The target was the archaeal 50S ribosomal protein L30e: MVDVGRVLKTTLRDGKVVIGLKKVRNAINEGSAKMVVIARNCPQREKLQKAISDKGVSCYEYPGTGVDLGYICGKPFSISTFAVIDAGGTDILKLAKKKII

The starting binder was an antibody Fv: VH: QVQLVQSGAEVKKPGSSVKVSCKASGYTFTDYPIHWVRQAPGQGLEWIGVIDPKFDETAYNQKFKGRATITADKSTSTAYMELSSLRSEDTAVYYCARDLDSPLEGIFLMDVWGQGTLVTVSS VL: QIQLTQSPSSLSASVGDRVTITCSASSSVRYIYWYQQKPGKAPKAWIYKTSNLESGVPSRFSGSGSGTDYTLTISSLQPEDFATYYCQQFSNNQYTFGGGTKVEIK

Residues were numbered sequentially along each chain; those labelled heavy or light belong to the antibody, and all others to the target. The site comprised a loop from Gly74 to Ser78, neighbouring helical residues including Val67 and Tyr71, a hydrophobic patch of Leu12, Val17 and Ile19, and the basic residues Arg6, Lys9 and Arg13. All structures and effects on binding came from computational prediction, and none was measured.

The first design had methionine in place of light Glu54, a CDR-L2 residue with no persistent target contact. Relative to the start, predicted binding improved, and this design became the current lead. Methionine made no lasting contact either, so the contacts did not explain the gain.

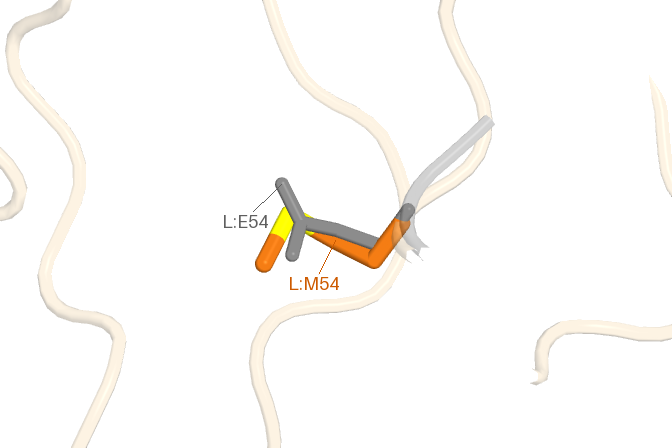
Methionine (orange) in place of light Glu54 (gray), with no target residue (blue in other close-ups) near enough to draw. Throughout, dashed lines are the polar contacts of just the one model drawn; the discussion ignores those that don't recur across predictions.

The second design had tyrosine in place of heavy Pro33, which touched Pro76; isoleucine in place of heavy Phe55, which covered the hydrophobic patch and Lys75; and leucine in place of light Asn93, which touched Phe77 and hydrogen-bonded to Ser78. It was predicted to be a far weaker binder than the current lead. Tyrosine hydrogen-bonded to Lys75, but the salt bridge from heavy Asp52 to that lysine disappeared, as did the bonds from heavy Lys54 to the target backbone. Isoleucine left the patch, and leucine touched Ser78 without bonding to it. These losses probably outweighed the new bond.

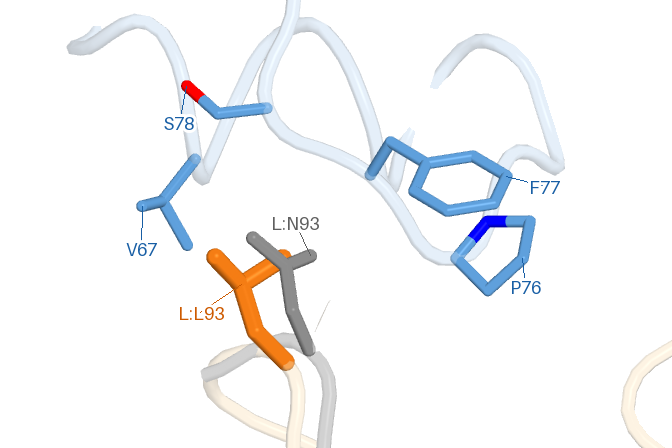
Leucine in place of light Asn93, with target Val67, Pro76, Phe77 and Ser78.

Next came phenylalanine in place of heavy Glu57, which lay against Phe77, and tryptophan in place of both light Arg30, which touched Tyr71, and light Phe90, which touched Tyr71 and Pro76. Predicted engagement fell far below that of the current lead. The antibody could not be placed reliably, so crowding by the larger rings remained a conjecture.

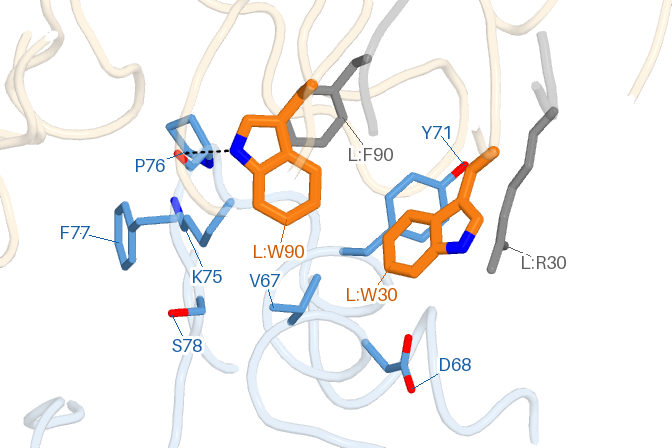
Tryptophans in place of light Phe90 and light Arg30, with target residues including Tyr71 and Pro76.

The fourth design had isoleucine in place of heavy Ala59, which grazed Pro76 and Phe77; threonine in place of heavy Asp101, a salt-bridge partner of Lys75; and lysine in place of light Arg30, beside Tyr71. With these changes, the modelled complex weakened greatly. Isoleucine reached Phe77, but lysine lost Tyr71, threonine could not keep the salt bridge, and other CDR-H3 contacts shifted. Losing an acid beside a basic surface plausibly contributed.

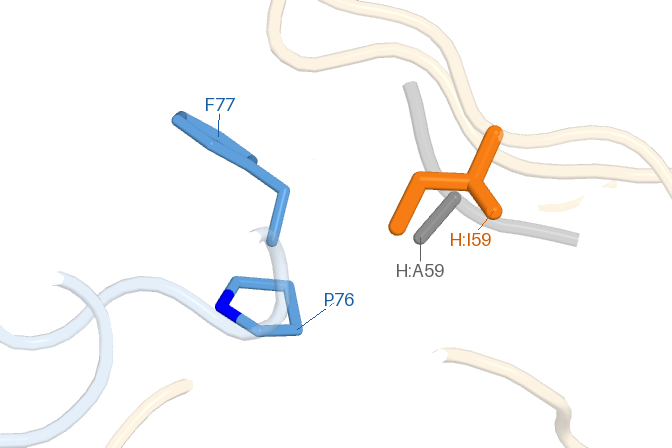
Isoleucine in place of heavy Ala59, with target Pro76 and Phe77.

The fifth design had aspartate in place of heavy Lys54, which hydrogen-bonded to the backbone of Leu12 and Arg13; tyrosine in place of heavy Thr58, which skimmed Phe77; and isoleucine in place of heavy Pro103, which touched Lys9 and Arg13. Predicted binding went down sharply. Aspartate lost the backbone bonds, tyrosine stayed peripheral, and isoleucine gained Leu12 while heavy Phe55 lost it. An acid may have been unfavourable near backbone carbonyls, or removing proline may have loosened CDR-H3.

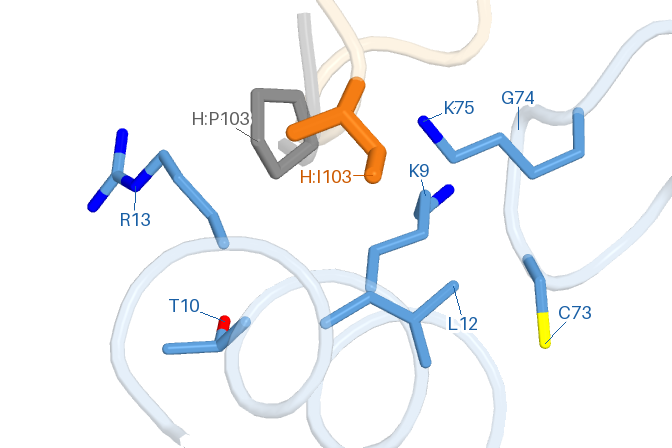
Isoleucine in place of heavy Pro103, with target residues including Lys9, Leu12 and Arg13.

A single change followed: glycine in place of heavy Asp52, which paired with Lys75 and rested against Phe77. Relative to the current lead, computed binding deteriorated severely. No reliable bound arrangement emerged, suggesting that the aspartate anchored CDR-H2, although the flexibility of glycine may also have mattered.

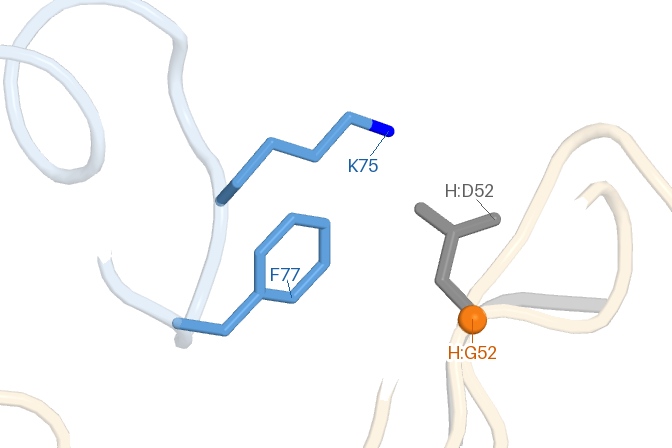
Glycine in place of heavy Asp52, overlaid on the earlier design's pose, with target Lys75 and Phe77.

The seventh design had lysine in place of heavy Asp101, which paired with Lys75; tyrosine in place of heavy Pro103, against Lys9 and Arg13; and valine in place of light Tyr95, against Pro76. It was predicted to be a much weaker binder than the current lead. The new lysine sat near Lys75, tyrosine kept only Arg13, and valine lost Pro76. Exchanging charge attraction for repulsion was a likely part of the cost.

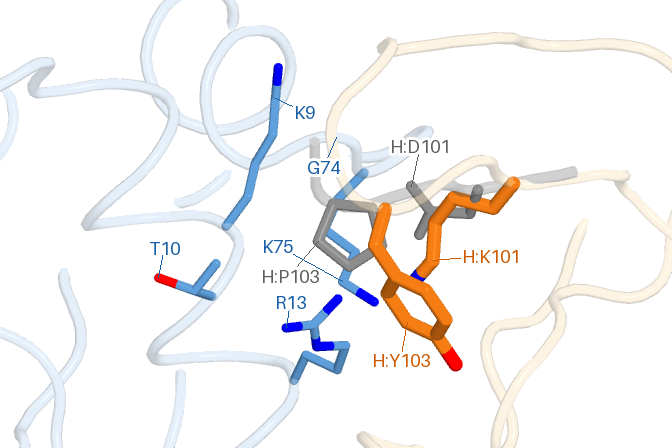
Tyrosine in place of heavy Pro103 and lysine in place of heavy Asp101, with target residues including Lys9, Arg13 and Lys75.

The eighth design had phenylalanine in place of heavy Glu57, beside Phe77; glutamate in place of heavy Pro103, beside Lys9 and Arg13; and isoleucine in place of light Arg30, beside Tyr71. Its predicted engagement faded markedly. The complex was too uncertain for contacts to be read or any one change blamed.

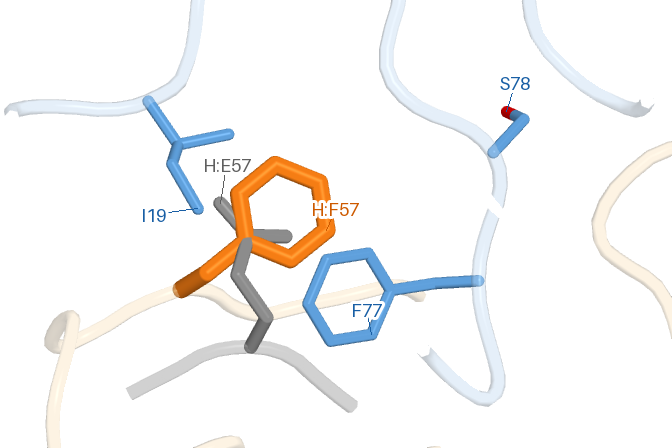
Phenylalanine in place of heavy Glu57, with target Ile19, Phe77 and Ser78.

The ninth design had only aspartate in place of heavy Ser102, which brushed Lys9. Owing to this change, the modelled complex weakened. Aspartate grazed Arg13 and formed no salt bridge, so nearness to basic residues was apparently not enough to reward an added acid.

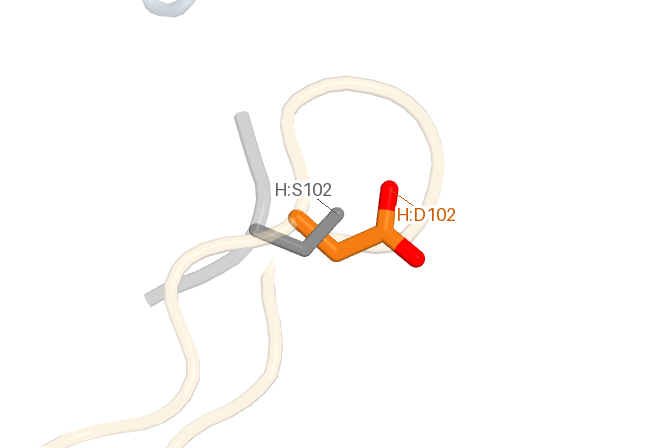
Aspartate in place of heavy Ser102, with no target residue near enough to draw.

The tenth design had lysine in place of heavy Glu57, against Phe77; proline in place of heavy Gly106, which skimmed Lys9; and leucine in place of light Phe90, against Tyr71 and Pro76. Predicted binding went up, and all three changes entered the current lead. Lysine touched Ile19 as well as Phe77, proline met Lys9, Ile72 and Gly74, and leucine kept only Tyr71. Lys9 also gained a salt bridge with heavy Asp101 and a backbone hydrogen bond from heavy Ser102. Proline may have stiffened CDR-H3 in a suitable shape, though its effect was not isolated.

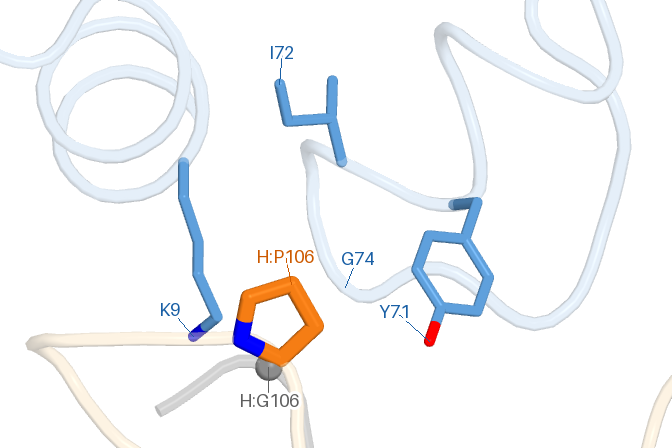
Proline in place of heavy Gly106, with target Lys9, Tyr71, Ile72 and Gly74.

The eleventh design had leucine in place of heavy Asp99, which grazed Pro76; aspartate in place of heavy Ser102, whose backbone now bonded to Lys9; and phenylalanine back in place of light Leu90, beside Tyr71. Relative to the current lead, computed binding improved, and all three changes were carried forward. Leucine and phenylalanine both met Pro76, and aspartate kept the backbone bond, although some contacts lapsed, including that of heavy Pro33 with Pro76. A more hydrophobic setting for Pro76 was a plausible cause; the aspartate, unfavourable alone earlier, need not have helped.

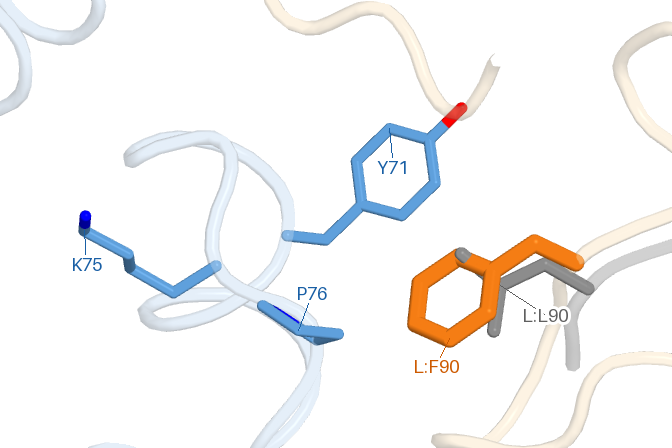
Phenylalanine in place of light Leu90, with target Tyr71, Lys75 and Pro76.

The twelfth design had phenylalanine in place of heavy Asp52, at Lys75 and Phe77; methionine in place of heavy Phe108, at Tyr71 and Gly74; and glycine in place of light Asn93, at Phe77 and Ser78. It was predicted to be a far weaker binder than the current lead. Phenylalanine and methionine kept the old neighbours, but the Lys75 salt bridge and Ser78 hydrogen bond were gone, and contact with the hydrophobic patch thinned. Nonpolar contact apparently could not replace those polar pairings.

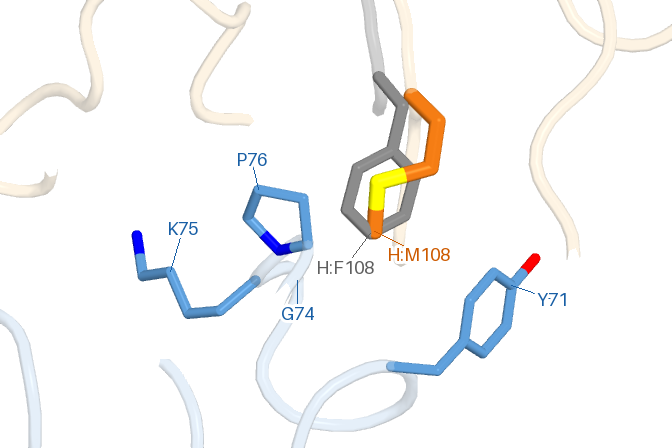
Methionine in place of heavy Phe108, with target Tyr71, Gly74, Lys75 and Pro76.

Next came tyrosine in place of heavy Leu104, which rested against Arg6. Predicted engagement remained about steady, and the change was not kept. Tyrosine also lay against Arg6, while heavy Lys57 lost Ile19. Either large side chain seemed adequate beside the arginine.

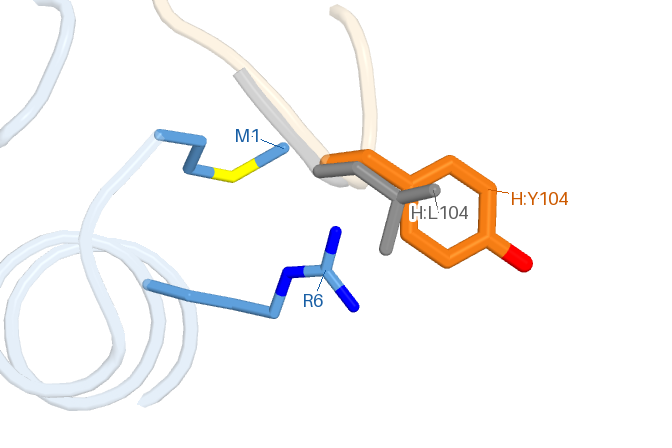
Tyrosine in place of heavy Leu104, with target Met1 and Arg6.

The fourteenth design had tyrosine in place of heavy Phe55, on the hydrophobic patch and Lys75; asparagine in place of heavy Phe108, on Tyr71 and Gly74; and phenylalanine in place of light Asn92, which brushed Val67. With these changes, the modelled complex weakened. Tyrosine held the patch and added a hydrogen bond to the Leu12 backbone, phenylalanine stayed peripheral, and asparagine scarcely reached Tyr71. Losing the ring at heavy position 108 was the most visible candidate for the decline.

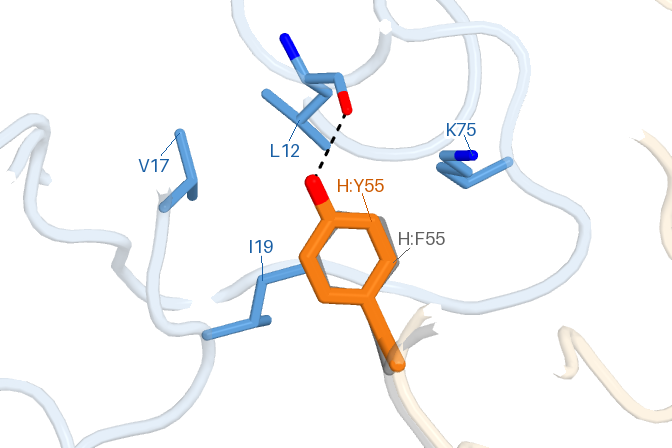
Tyrosine in place of heavy Phe55, with target Leu12, Val17, Ile19 and Lys75.

The fifteenth design had tyrosine in place of heavy Lys54, which bonded to the backbone of Leu12 and Arg13. Predicted binding stayed roughly level, and the current lead was retained. Tyrosine made no persistent contact, suggesting that those bonds contributed little net stability, perhaps because water could replace them.

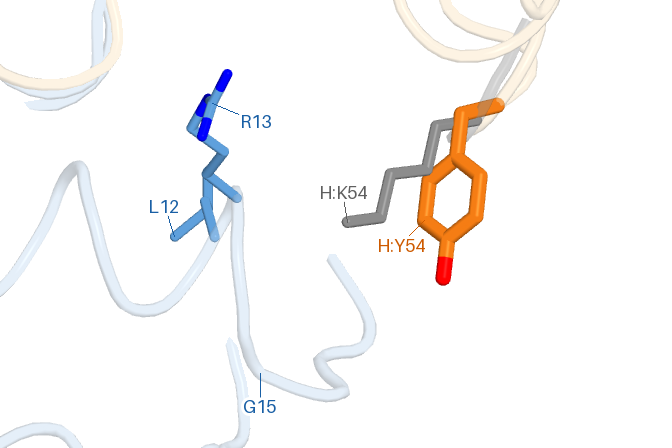
Tyrosine in place of heavy Lys54, with target Leu12, Arg13 and Gly15.

The sixteenth design had isoleucine in place of both heavy Asp52, at Lys75 and Phe77, and heavy Phe55, on the patch and Lys75, with serine in place of heavy Pro103, by then only grazing Lys9, Thr10 and Arg13. Relative to the current lead, computed binding deteriorated greatly. Both isoleucines touched Phe77 and the serine backbone bonded to Lys9, which probably could not offset losing the salt bridge and the patch together.

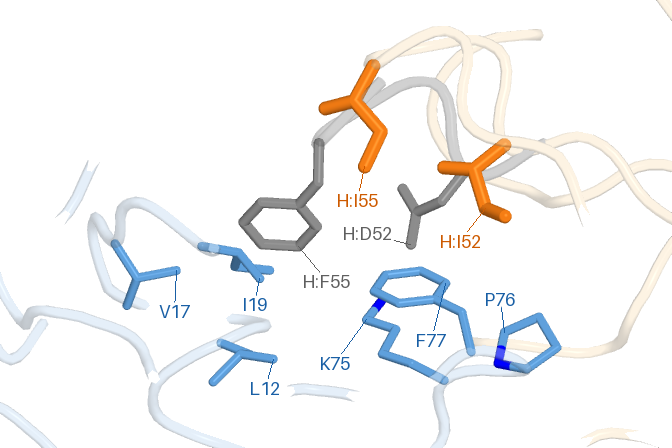
Isoleucines in place of heavy Phe55 and heavy Asp52, with target residues including Leu12, Ile19, Lys75 and Phe77.

The seventeenth design had leucine in place of heavy Phe55, on the patch and Lys75; proline in place of light Phe90, on Tyr71 and Pro76; and isoleucine in place of light Asn93, at Phe77 and Ser78. It was predicted to be a weaker binder than the current lead. Leucine kept Ile19 and Lys75 and gained Phe77 but missed Leu12 and Val17, proline made no lasting contact, and isoleucine met only Val67. Removing two rings and the Ser78 bond probably outweighed a new bond from light Asn92 to the Val67 backbone.

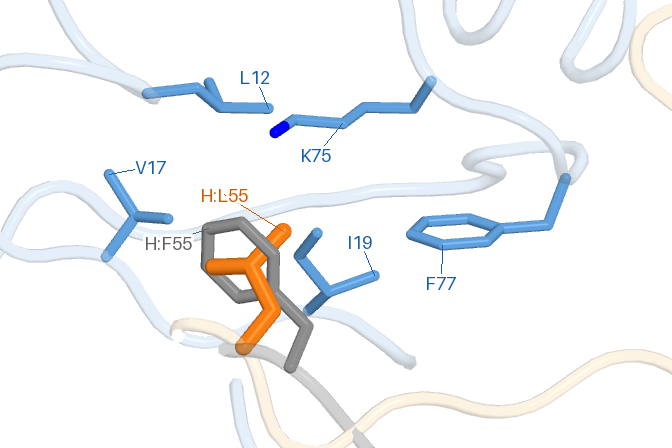
Leucine in place of heavy Phe55, with target Leu12, Val17, Ile19, Lys75 and Phe77.

The best design overall was the eleventh: VH: QVQLVQSGAEVKKPGSSVKVSCKASGYTFTDYPIHWVRQAPGQGLEWIGVIDPKFDKTAYNQKFKGRATITADKSTSTAYMELSSLRSEDTAVYYCARLLDDPLEPIFLMDVWGQGTLVTVSS VL: QIQLTQSPSSLSASVGDRVTITCSASSSVRYIYWYQQKPGKAPKAWIYKTSNLMSGVPSRFSGSGSGTDYTLTISSLQPEDFATYYCQQFSNNQYTFGGGTKVEIK

It carried methionine in place of light Glu54, lysine in place of heavy Glu57, leucine in place of heavy Asp99, aspartate in place of heavy Ser102 and proline in place of heavy Gly106. Its interface was modelled with confidence, and its predicted binding was far better than that of the start.

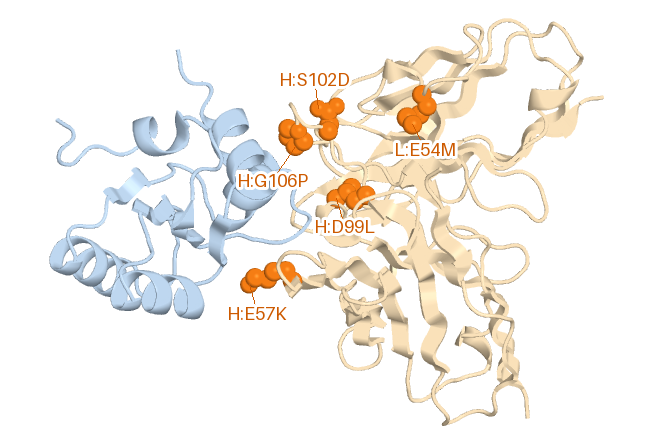
The whole final complex, with the target pale blue, the antibody pale orange and side chains differing from the start as orange spheres.

Overall, the predictions favoured acids paired directly with target lysines: heavy Asp52 with Lys75, the pairing best supported by a single change, and heavy Asp101, which finally paired with Lys9. They favoured hydrophobic side chains around Pro76 (heavy Val50, heavy Leu99, light Phe90 and light Tyr95), with aromatic rings at heavy position 55, on the hydrophobic patch, and heavy position 108, on Tyr71 and Gly74. Light Asn93 bonding to Ser78, heavy Lys57 reaching Ile19 and Phe77, and a rigid heavy Pro106 completed the preferred pattern, although most of these preferences were inferred from combined changes. Heavy positions 54 and 104 tolerated tyrosine. The predictions disfavoured removing either paired acid, placing a positive charge at heavy position 101, putting aliphatic residues at heavy position 55, and adding several bulky rings at once.